Researcher: The target is gamma-glutamylcyclotransferase from Gammaproteobacteria: MRANVMENSYLFVYGTLRPRSGHEMSCWLAEKSHYIGAATLKGQLYQVSYYPALVAGNEWVLGDVYACPSDVWPHLDIFEEAVGLEPEYERHLTPILLATGQWLSAWVYWYQQPTTSLKPVVGGDWLTFVNVT

The starting nanobody, numbered sequentially along its chain, is: QVQLVESGGGLVQAGGSLRLSCAASGFPVFMLRVAWFRRAPGKEREFVAYIDRDGVGTEYTDSVKGRFTISRDHAKNTVSLQMNSLRPEDTAVYYCAKVSLRNPSNPDYWGQGTRVTVSA

The predicted pose of the binder on its target:
Amino acid sequence: MRANVMENSYLFVYGTLRPRSGHEMSCWLAEKSHYIGAATLKGQLYQVSYYPALVAGNEWVLGDVYACPSDVWPHLDIFEEAVGLEPEYERHLTPILLATGQWLSAWVYWYQQPTTSLKPVVGGDWLTFVNVT
Amino acid sequence: QVQLVESGGGLVQAGGSLRLSCAASGFPVFMLRVAWFRRAPGKEREFVAYIDRDGVGTEYTDSVKGRFTISRDHAKNTVSLQMNSLRPEDTAVYYCAKVSLRNPSNPDYWGQGTRVTVSA
């Protein structure tokens, strides 16, 4: 097992965890982590309910990046139900493009359930889609 | 890791009210999908009420709709079940539980339960 005492990892967020989403979890994340900037990745968003799902796809998805200390990740994994036999999300390192033009590898929570009955998020920007600012 | 503790049970006359509380320790409760279940004497546990993360979505079993309200208190880190217009058939041990989206009938963590007795 690798020692993780001094290491931060990047998290790309695209839904209720984004700044200005108005959700309690977003405030918690902002308090525990260091905001890096706006970013995009390639994928496809769907609306689950008040929160989105991200799956593989060829659309630009808008989001934000945090640098997160190691003790944040167990909370995120429980919140995203990314543990157990049939997780709702799984996190994977994914190339993301910062608004500054820099590429980073960031953890991204990818949706693991069917999306065939879900409404697509046109434009790839969850906050615009739900009219939350 | 997540620990859930119920409180607020007791003896109440039919038509009365009780407020159950589920305290979460070690974890912010707004991060959890929480449900209340109950077990009447000689019966299996049954679903009562559900609240989604962030408190946006709720669901209730038909027999309690309009009488019971699930809510959460971020400052106290609790989920509450307000039970009004209580009936003798509401007599049960009430459990709070952390549930998952895909398997809501098989919770990940259970509390120890709090007893509610509704006398005629």
């Amino acid at each position: 097992m690798r020692a993780n005492v001094m290491e931060n990892s990047y998290l790309f967020v695209y839904g209720t965890l984004r700044p200005r989403s108005g959700h309690e979890m977003s405030c918690w994340l902002a308090e525990k982590s260091h905001y890096i900037g706006a970013a995009t990745l390639k994928g496809q968003l769907y609306q689950v309910s008040y929160y989105p799902a991200l799956v593989a796809g060829n659309e630009w998805v808008l989001g934000d990046v945090y640098a997160c200390p190691s003790d944040v990740w167990p909370h995120l994994d429980i919140f995203e139900e990314a543990v157990g036999l049939e997780p709702e999300y799984e996190r994977h390192l994914t190339p993301i493009l910062l608004a500054t033009g820099q590429w980073l590898s960031a953890w991204v929570y990818w949706y693991q359930q069917p999306t065939t009955s879900l409404k697509p998020v046109v434009g790839g920007d969850w906050l615009t889609f739900v009219n939350v600012t | 890791q997540v620990q859930l503790v119920e409180s607020g049970g007791g003896l109440v006359q039919a038509g009365g009210s009780l407020r159950l509380s589920c305290a979460a320790s070690g974890f912010p409760v707004f991060m959890l999908r929480v449900a209340w279940f109950r077990r009447a004497p000689g019966k299996e546990r049954e679903f009562v009420a559900y609240i989604d993360r962030d408190g946006v979505g709720t669901e209730y079993t038909d027999s309690v709709k309009g009488r019971f309200t699930i809510s959460r208190d971020h400052a106290k880190n609790t989920v509450s079940l307000q039970m009004n217009s209580l009936r003798p058939e509401d007599t049960a041990v009430y459990y709070c539980a952390k549930v998952s989206l895909r398997n809501p009938s098989n919770p990940d963590y259970w509390g120890q339960g709090t007893r509610v007795t509704v006398s005629a």

All structures and binding outcomes here are predictions, with no affinity measurements behind them.

What does the binder mutation p.Arg102Asn in CDR3 do in the first round?

Modeller: It is computed to be neutral, so the starting design remains the running best. Arg102 rests against the target's Glu86 and Gln113. Asn102 loses Gln113 but stays against Glu86 and hydrogen-bonds to its backbone, apparently an even trade.

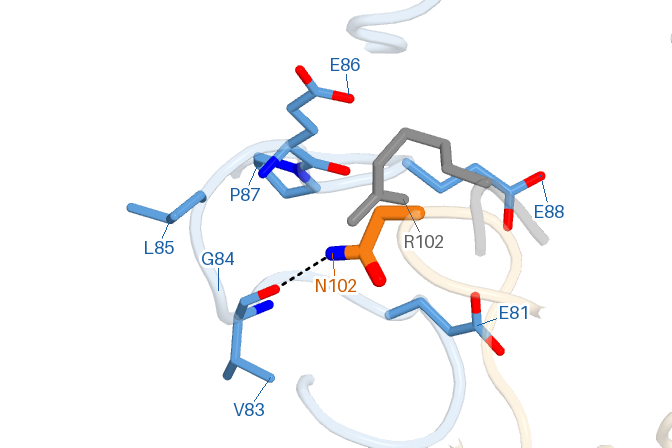
Binder mutation p.Arg102Asn, with the old side chain gray, the new one orange, and target residues including Glu86, Pro87 and Glu88 blue. The close-ups each come from a single predicted structure, whose polar contacts are dashed; some don't hold up in repeat predictions, and the text doesn't count them.

Researcher: What about p.Arg53Gln in CDR2?

Modeller: It outperforms the start in silico and becomes the running best. Both residues lie against the target's Phe79 and hydrogen-bond to its backbone, although a bond from the binder's backbone to target Tyr50 disappears. A shorter, neutral side chain may suit this aromatic neighborhood better.

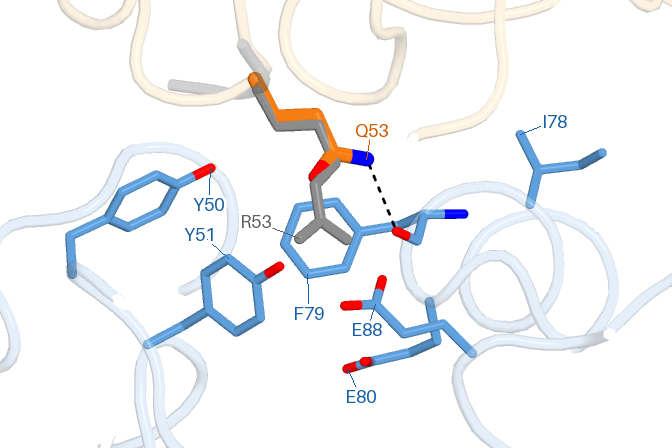
Mutation p.Arg53Gln with target residues including Tyr50, Tyr51 and Phe79.

Researcher: And p.Arg102Asn again, now with Gln53 in the binder?

Modeller: The prediction is about level, and Arg102 stays. In this background, either side chain simply leans on the target's Gln113.

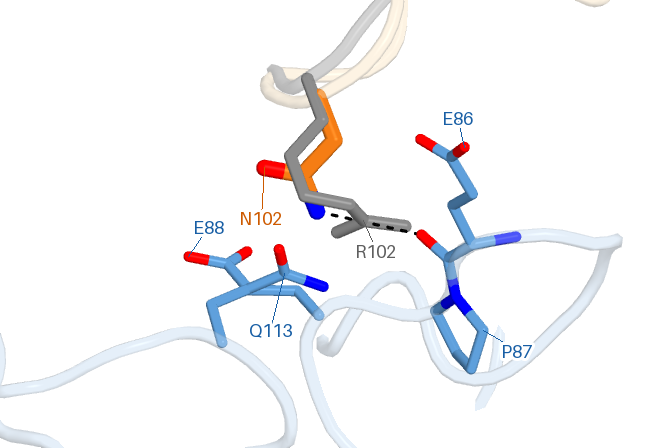
Mutation p.Arg102Asn with target Glu86, Pro87, Glu88 and Gln113.

Researcher: How does p.Ser100Thr in CDR3 fare?

Modeller: It is computed to be favorable and is carried forward. Serine only grazes the target's Glu81, whereas threonine settles against it. The extra methyl group probably fills a little space while the hydroxyl is preserved.

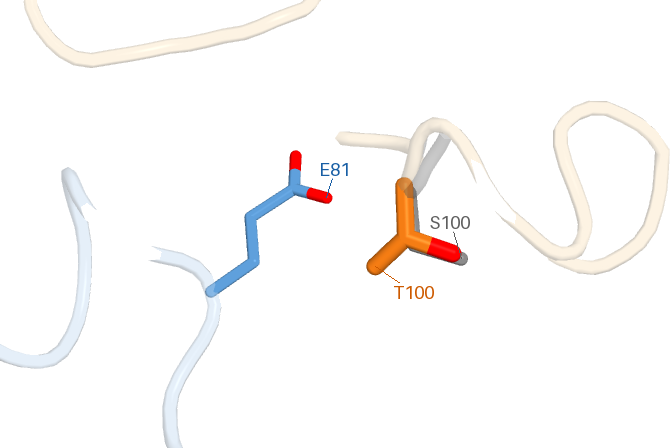
Mutation p.Ser100Thr beside target Glu81.

Researcher: What happens with p.Phe27Leu in CDR1?

Modeller: It underperforms in silico, so Phe27 remains. The ring spans the target's His75 and Ile78, while leucine reaches only Ile78. Elsewhere, binder Arg33 loses its hydrogen bond to target Tyr51. This helical patch seems to reward the breadth of an aromatic ring.

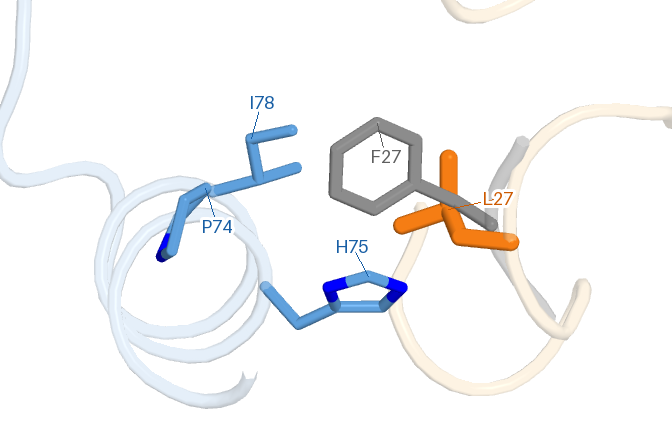
Mutation p.Phe27Leu with target Pro74, His75 and Ile78.

Researcher: And p.Asp54Tyr in CDR2?

Modeller: That is computed to be strongly unfavorable and is dropped. Asp54 sits against the target's Tyr50, but the tyrosine variant cannot be placed reliably. Crowding is possible, though there are no dependable contacts to show it.

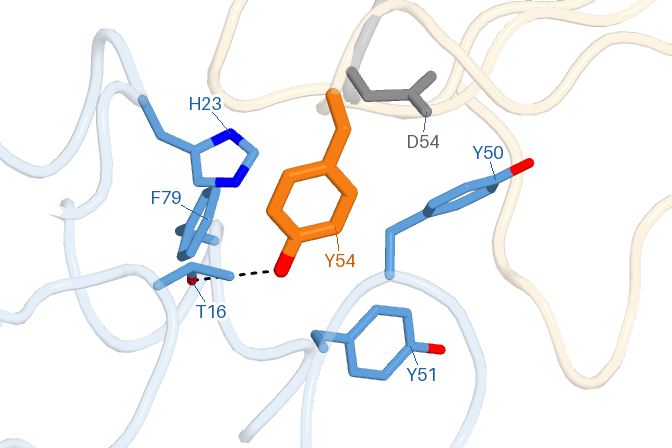
Mutation p.Asp54Tyr with target residues including His23, Tyr50 and Tyr51.

Researcher: What does p.Met31Phe do in CDR1?

Modeller: It underperforms by a wide margin in silico, and methionine stays. Met31 nestles among the target's Met25, Trp28, His75 and Phe79, while the phenylalanine variant's placement is uncertain. A rigid ring may be unable to follow the contours that flexible methionine fits.

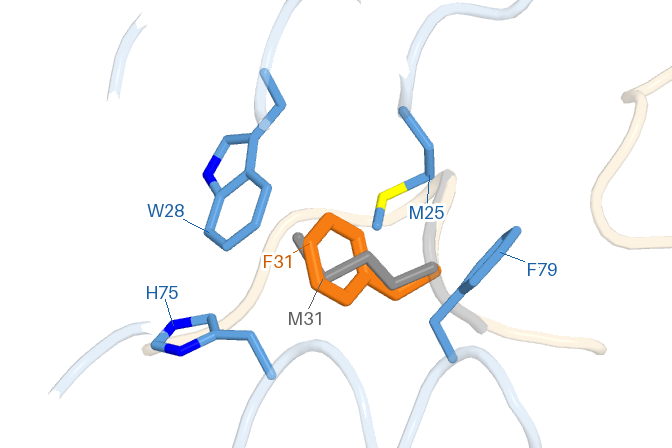
Mutation p.Met31Phe with target Met25, Trp28, His75 and Phe79.

Researcher: And p.Met31His at the same position?

Modeller: It too is computed to be highly unfavorable and is discarded. No trustworthy arrangement replaces methionine's contacts. Histidine is smaller than phenylalanine, but its rigid, polar ring plausibly mismatches this largely hydrophobic pocket.

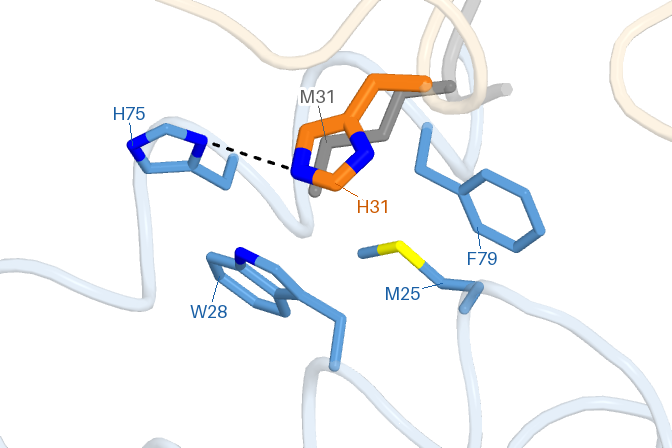
Mutation p.Met31His with target Met25, Trp28, His75 and Phe79.

Researcher: What comes of pairing p.Gln53Lys with p.Asp54Phe in CDR2?

Modeller: The pair greatly underperforms the running best in silico, and neither is kept. Lys53 preserves glutamine's contacts with target Phe79 and adds a hydrogen bond from its own backbone to target His23. Phe54 extends beyond aspartate's partner, Tyr50, to the target's Thr16, His23 and Tyr51. Binder Val56 and Leu101 also gain contact with target Tyr50 and Glu88, respectively. These added contacts do not explain the decline, and neither mutation can be blamed alone.

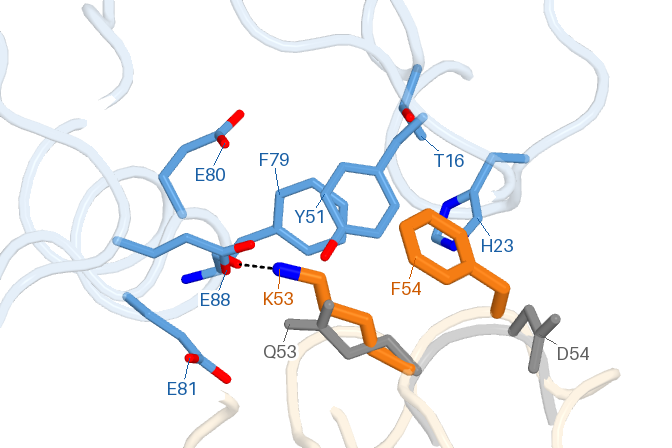
Mutations p.Gln53Lys and p.Asp54Phe with target residues including Thr16, His23, Tyr51 and Phe79.

Researcher: How about p.Leu101Val together with p.Arg102Asn in CDR3?

Modeller: Together they are computed to be favorable, and both join the running best. Val101 keeps the hydrogen bond from its backbone to target Glu81 and adds packing against target Glu88. Position 102 gives up a salt bridge to target Glu86 and a hydrogen bond to target Gln113. Asparagine still touches Gln113 and instead bonds to the target backbone at Glu86 and Pro87. The shorter side chains may fit this loop more closely. Asn102 alone is neutral in earlier backgrounds, but valine is not isolated, so the credit belongs to the pair.

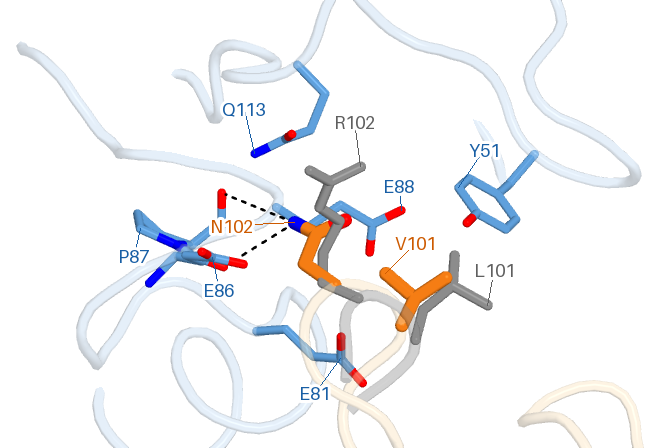
Mutations p.Leu101Val and p.Arg102Asn with target residues including Glu81, Glu86, Pro87 and Glu88.

Researcher: What is the result for p.Asp54Asn?

Modeller: It roughly ties in silico, leaving Asp54 in place. Asparagine still rests on target Tyr50, though the binder's backbone hydrogen bond to that residue is lost. This suggests that size matters more here than negative charge.

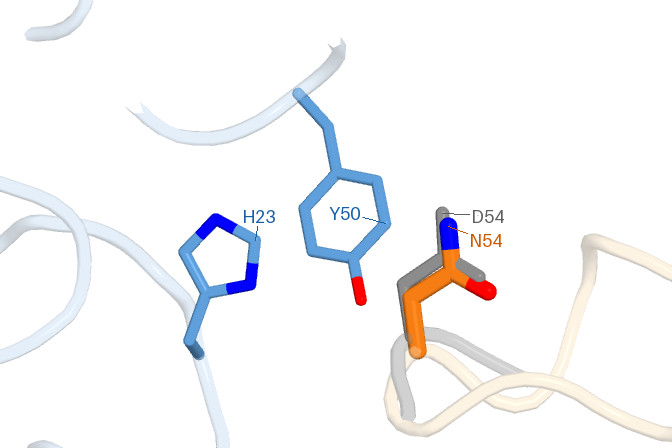
Mutation p.Asp54Asn beside target His23 and Tyr50.

Researcher: And a round combining p.Asn102Arg and p.Asn103Arg in CDR3?

Modeller: The combination is computed to be very unfavorable, so both asparagines stay. Arg102 regains the salt bridge to target Glu86 and the hydrogen bond to target Gln113, but forfeits the bonds to the target backbone. Position 103 goes from brushing target Glu86 to brushing target Leu85. Extra positive charge is apparently not enough for this acidic loop, though the two mutations' effects cannot be separated.

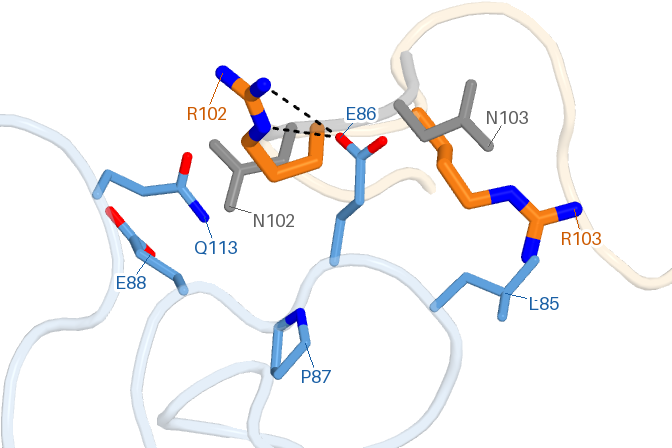
Mutations p.Asn102Arg and p.Asn103Arg with target residues including Leu85, Glu86 and Gln113.

Researcher: How does p.Asp54Tyr fare on the current running best?

Modeller: Again it underperforms severely in silico and is set aside. Asp54 contacts target Tyr50 through packing and its own backbone hydrogen bond, whereas the variant has no reliable binding geometry. The revised CDR3 does not appear to make tyrosine tolerable.

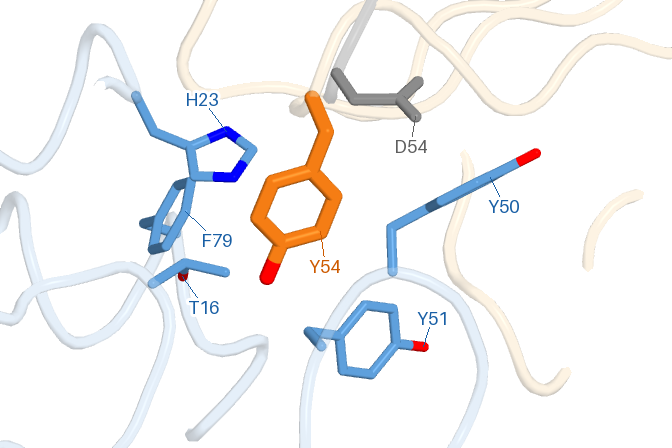
Mutation p.Asp54Tyr with target Thr16, His23, Tyr50, Tyr51 and Phe79.

Researcher: What about p.Phe30Lys in CDR1?

Modeller: Lysine is computed to be much less favorable, and Phe30 is retained. The ring covers the target's Glu24, Met25 and Trp28, while the mutant complex is too uncertain to interpret. Any attraction to Glu24 probably cannot replace that hydrophobic packing.

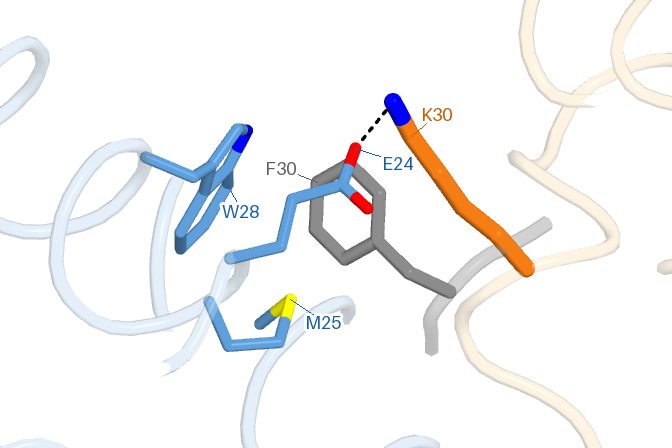
Mutation p.Phe30Lys with target Glu24, Met25 and Trp28.

Researcher: And p.Asp54Gly with p.Asn102Arg?

Modeller: This pair underperforms in silico and is not adopted. Gly54 loses aspartate's hold on target Tyr50, only skimming it and target His23. Arg102 again trades bonds to the target backbone for a salt bridge with target Glu86 and a hydrogen bond to target Gln113. Binder Pro28 gains packing on target His75, and binder Gln53 a hydrogen bond to target Tyr50, apparently without compensating. Either mutation could be responsible.

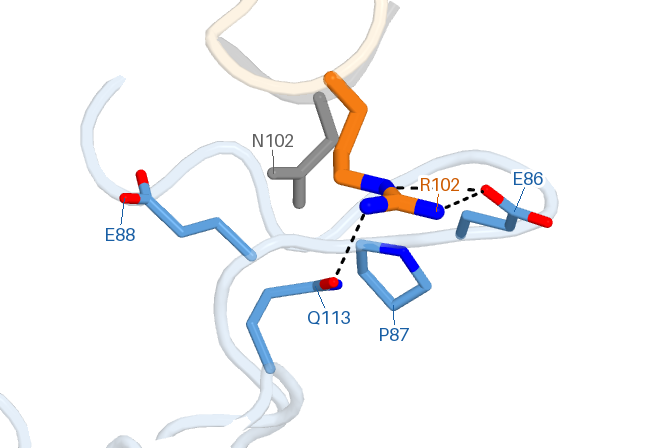
Mutation p.Asn102Arg with target Glu86, Pro87, Glu88 and Gln113.

Researcher: What does p.Pro28Glu in CDR1 bring?

Modeller: It outperforms the running best in silico and is kept. Proline lightly brushes the target's Trp28 and His75, and glutamate only Trp28, so the contacts do not explain the gain. Removing proline's backbone constraint might help the loop settle, but that is conjecture.

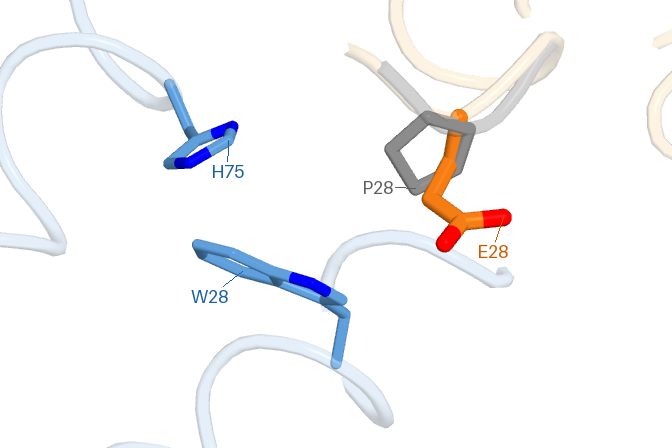
Mutation p.Pro28Glu near target Trp28 and His75.

Researcher: And p.Met31Tyr?

Modeller: It is computed to be strongly unfavorable, so Met31 stays. Tyrosine keeps contact with the target's Met25, His75 and Phe79, adds Ile78 and hydrogen-bonds to His75, but loses Trp28. Since all three rings tried here fare poorly, the pocket likely prefers a slender, flexible side chain.

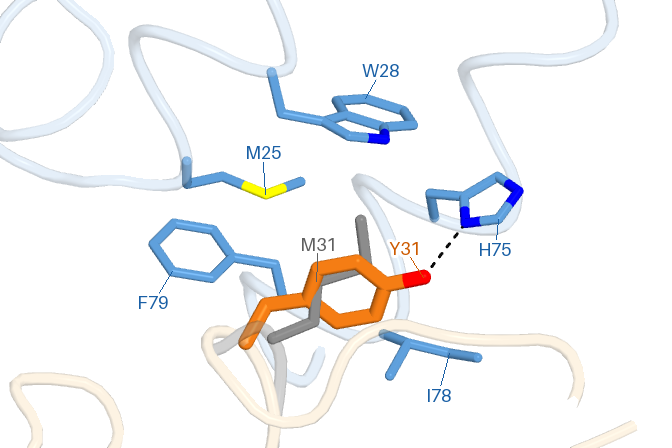
Mutation p.Met31Tyr with target Met25, Trp28, His75, Ile78 and Phe79.

Researcher: Which design is best overall?

Modeller: The one carrying p.Pro28Glu, p.Arg53Gln, p.Ser100Thr, p.Leu101Val and p.Arg102Asn. It far outperforms the start in silico, and its interface is confidently predicted. Its sequence is: QVQLVESGGGLVQAGGSLRLSCAASGFEVFMLRVAWFRRAPGKEREFVAYIDQDGVGTEYTDSVKGRFTISRDHAKNTVSLQMNSLRPEDTAVYYCAKVTVNNPSNPDYWGQGTRVTVSA

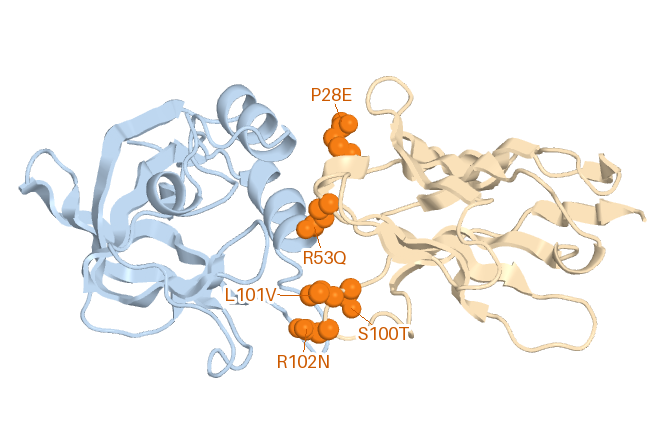
The whole final complex, with the target pale blue, the binder pale orange, and side chains that differ from the start as orange spheres.

Researcher: What does this target want from a binder?

Modeller: The predictions favor hydrophobic CDR1 side chains against the target's helices: phenylalanine at 27 and 30, and flexible methionine at 31. In CDR2, they favor neutral Gln53 against target Phe79, and a compact aspartate or asparagine at 54 beside target Tyr50. In CDR3, they favor Thr100 against target Glu81, with Val101 and Asn102 together along the acidic loop.

Several polar contacts are modelled but untested by mutation. Binder Arg33 forms salt bridges with target Glu81 and Glu88, binder Asp52 bonds to target Tyr50, and the binder's framework Arg72 and His74 engage target Glu24.

The predictions argue against leucine at binder position 27, lysine at 30, rings at 31 and tyrosine at 54. They also disfavor the pairs Lys53 with Phe54, Gly54 with Arg102, and Arg102 with Arg103. Overall, they favor a close fit over added bulk or positive charge.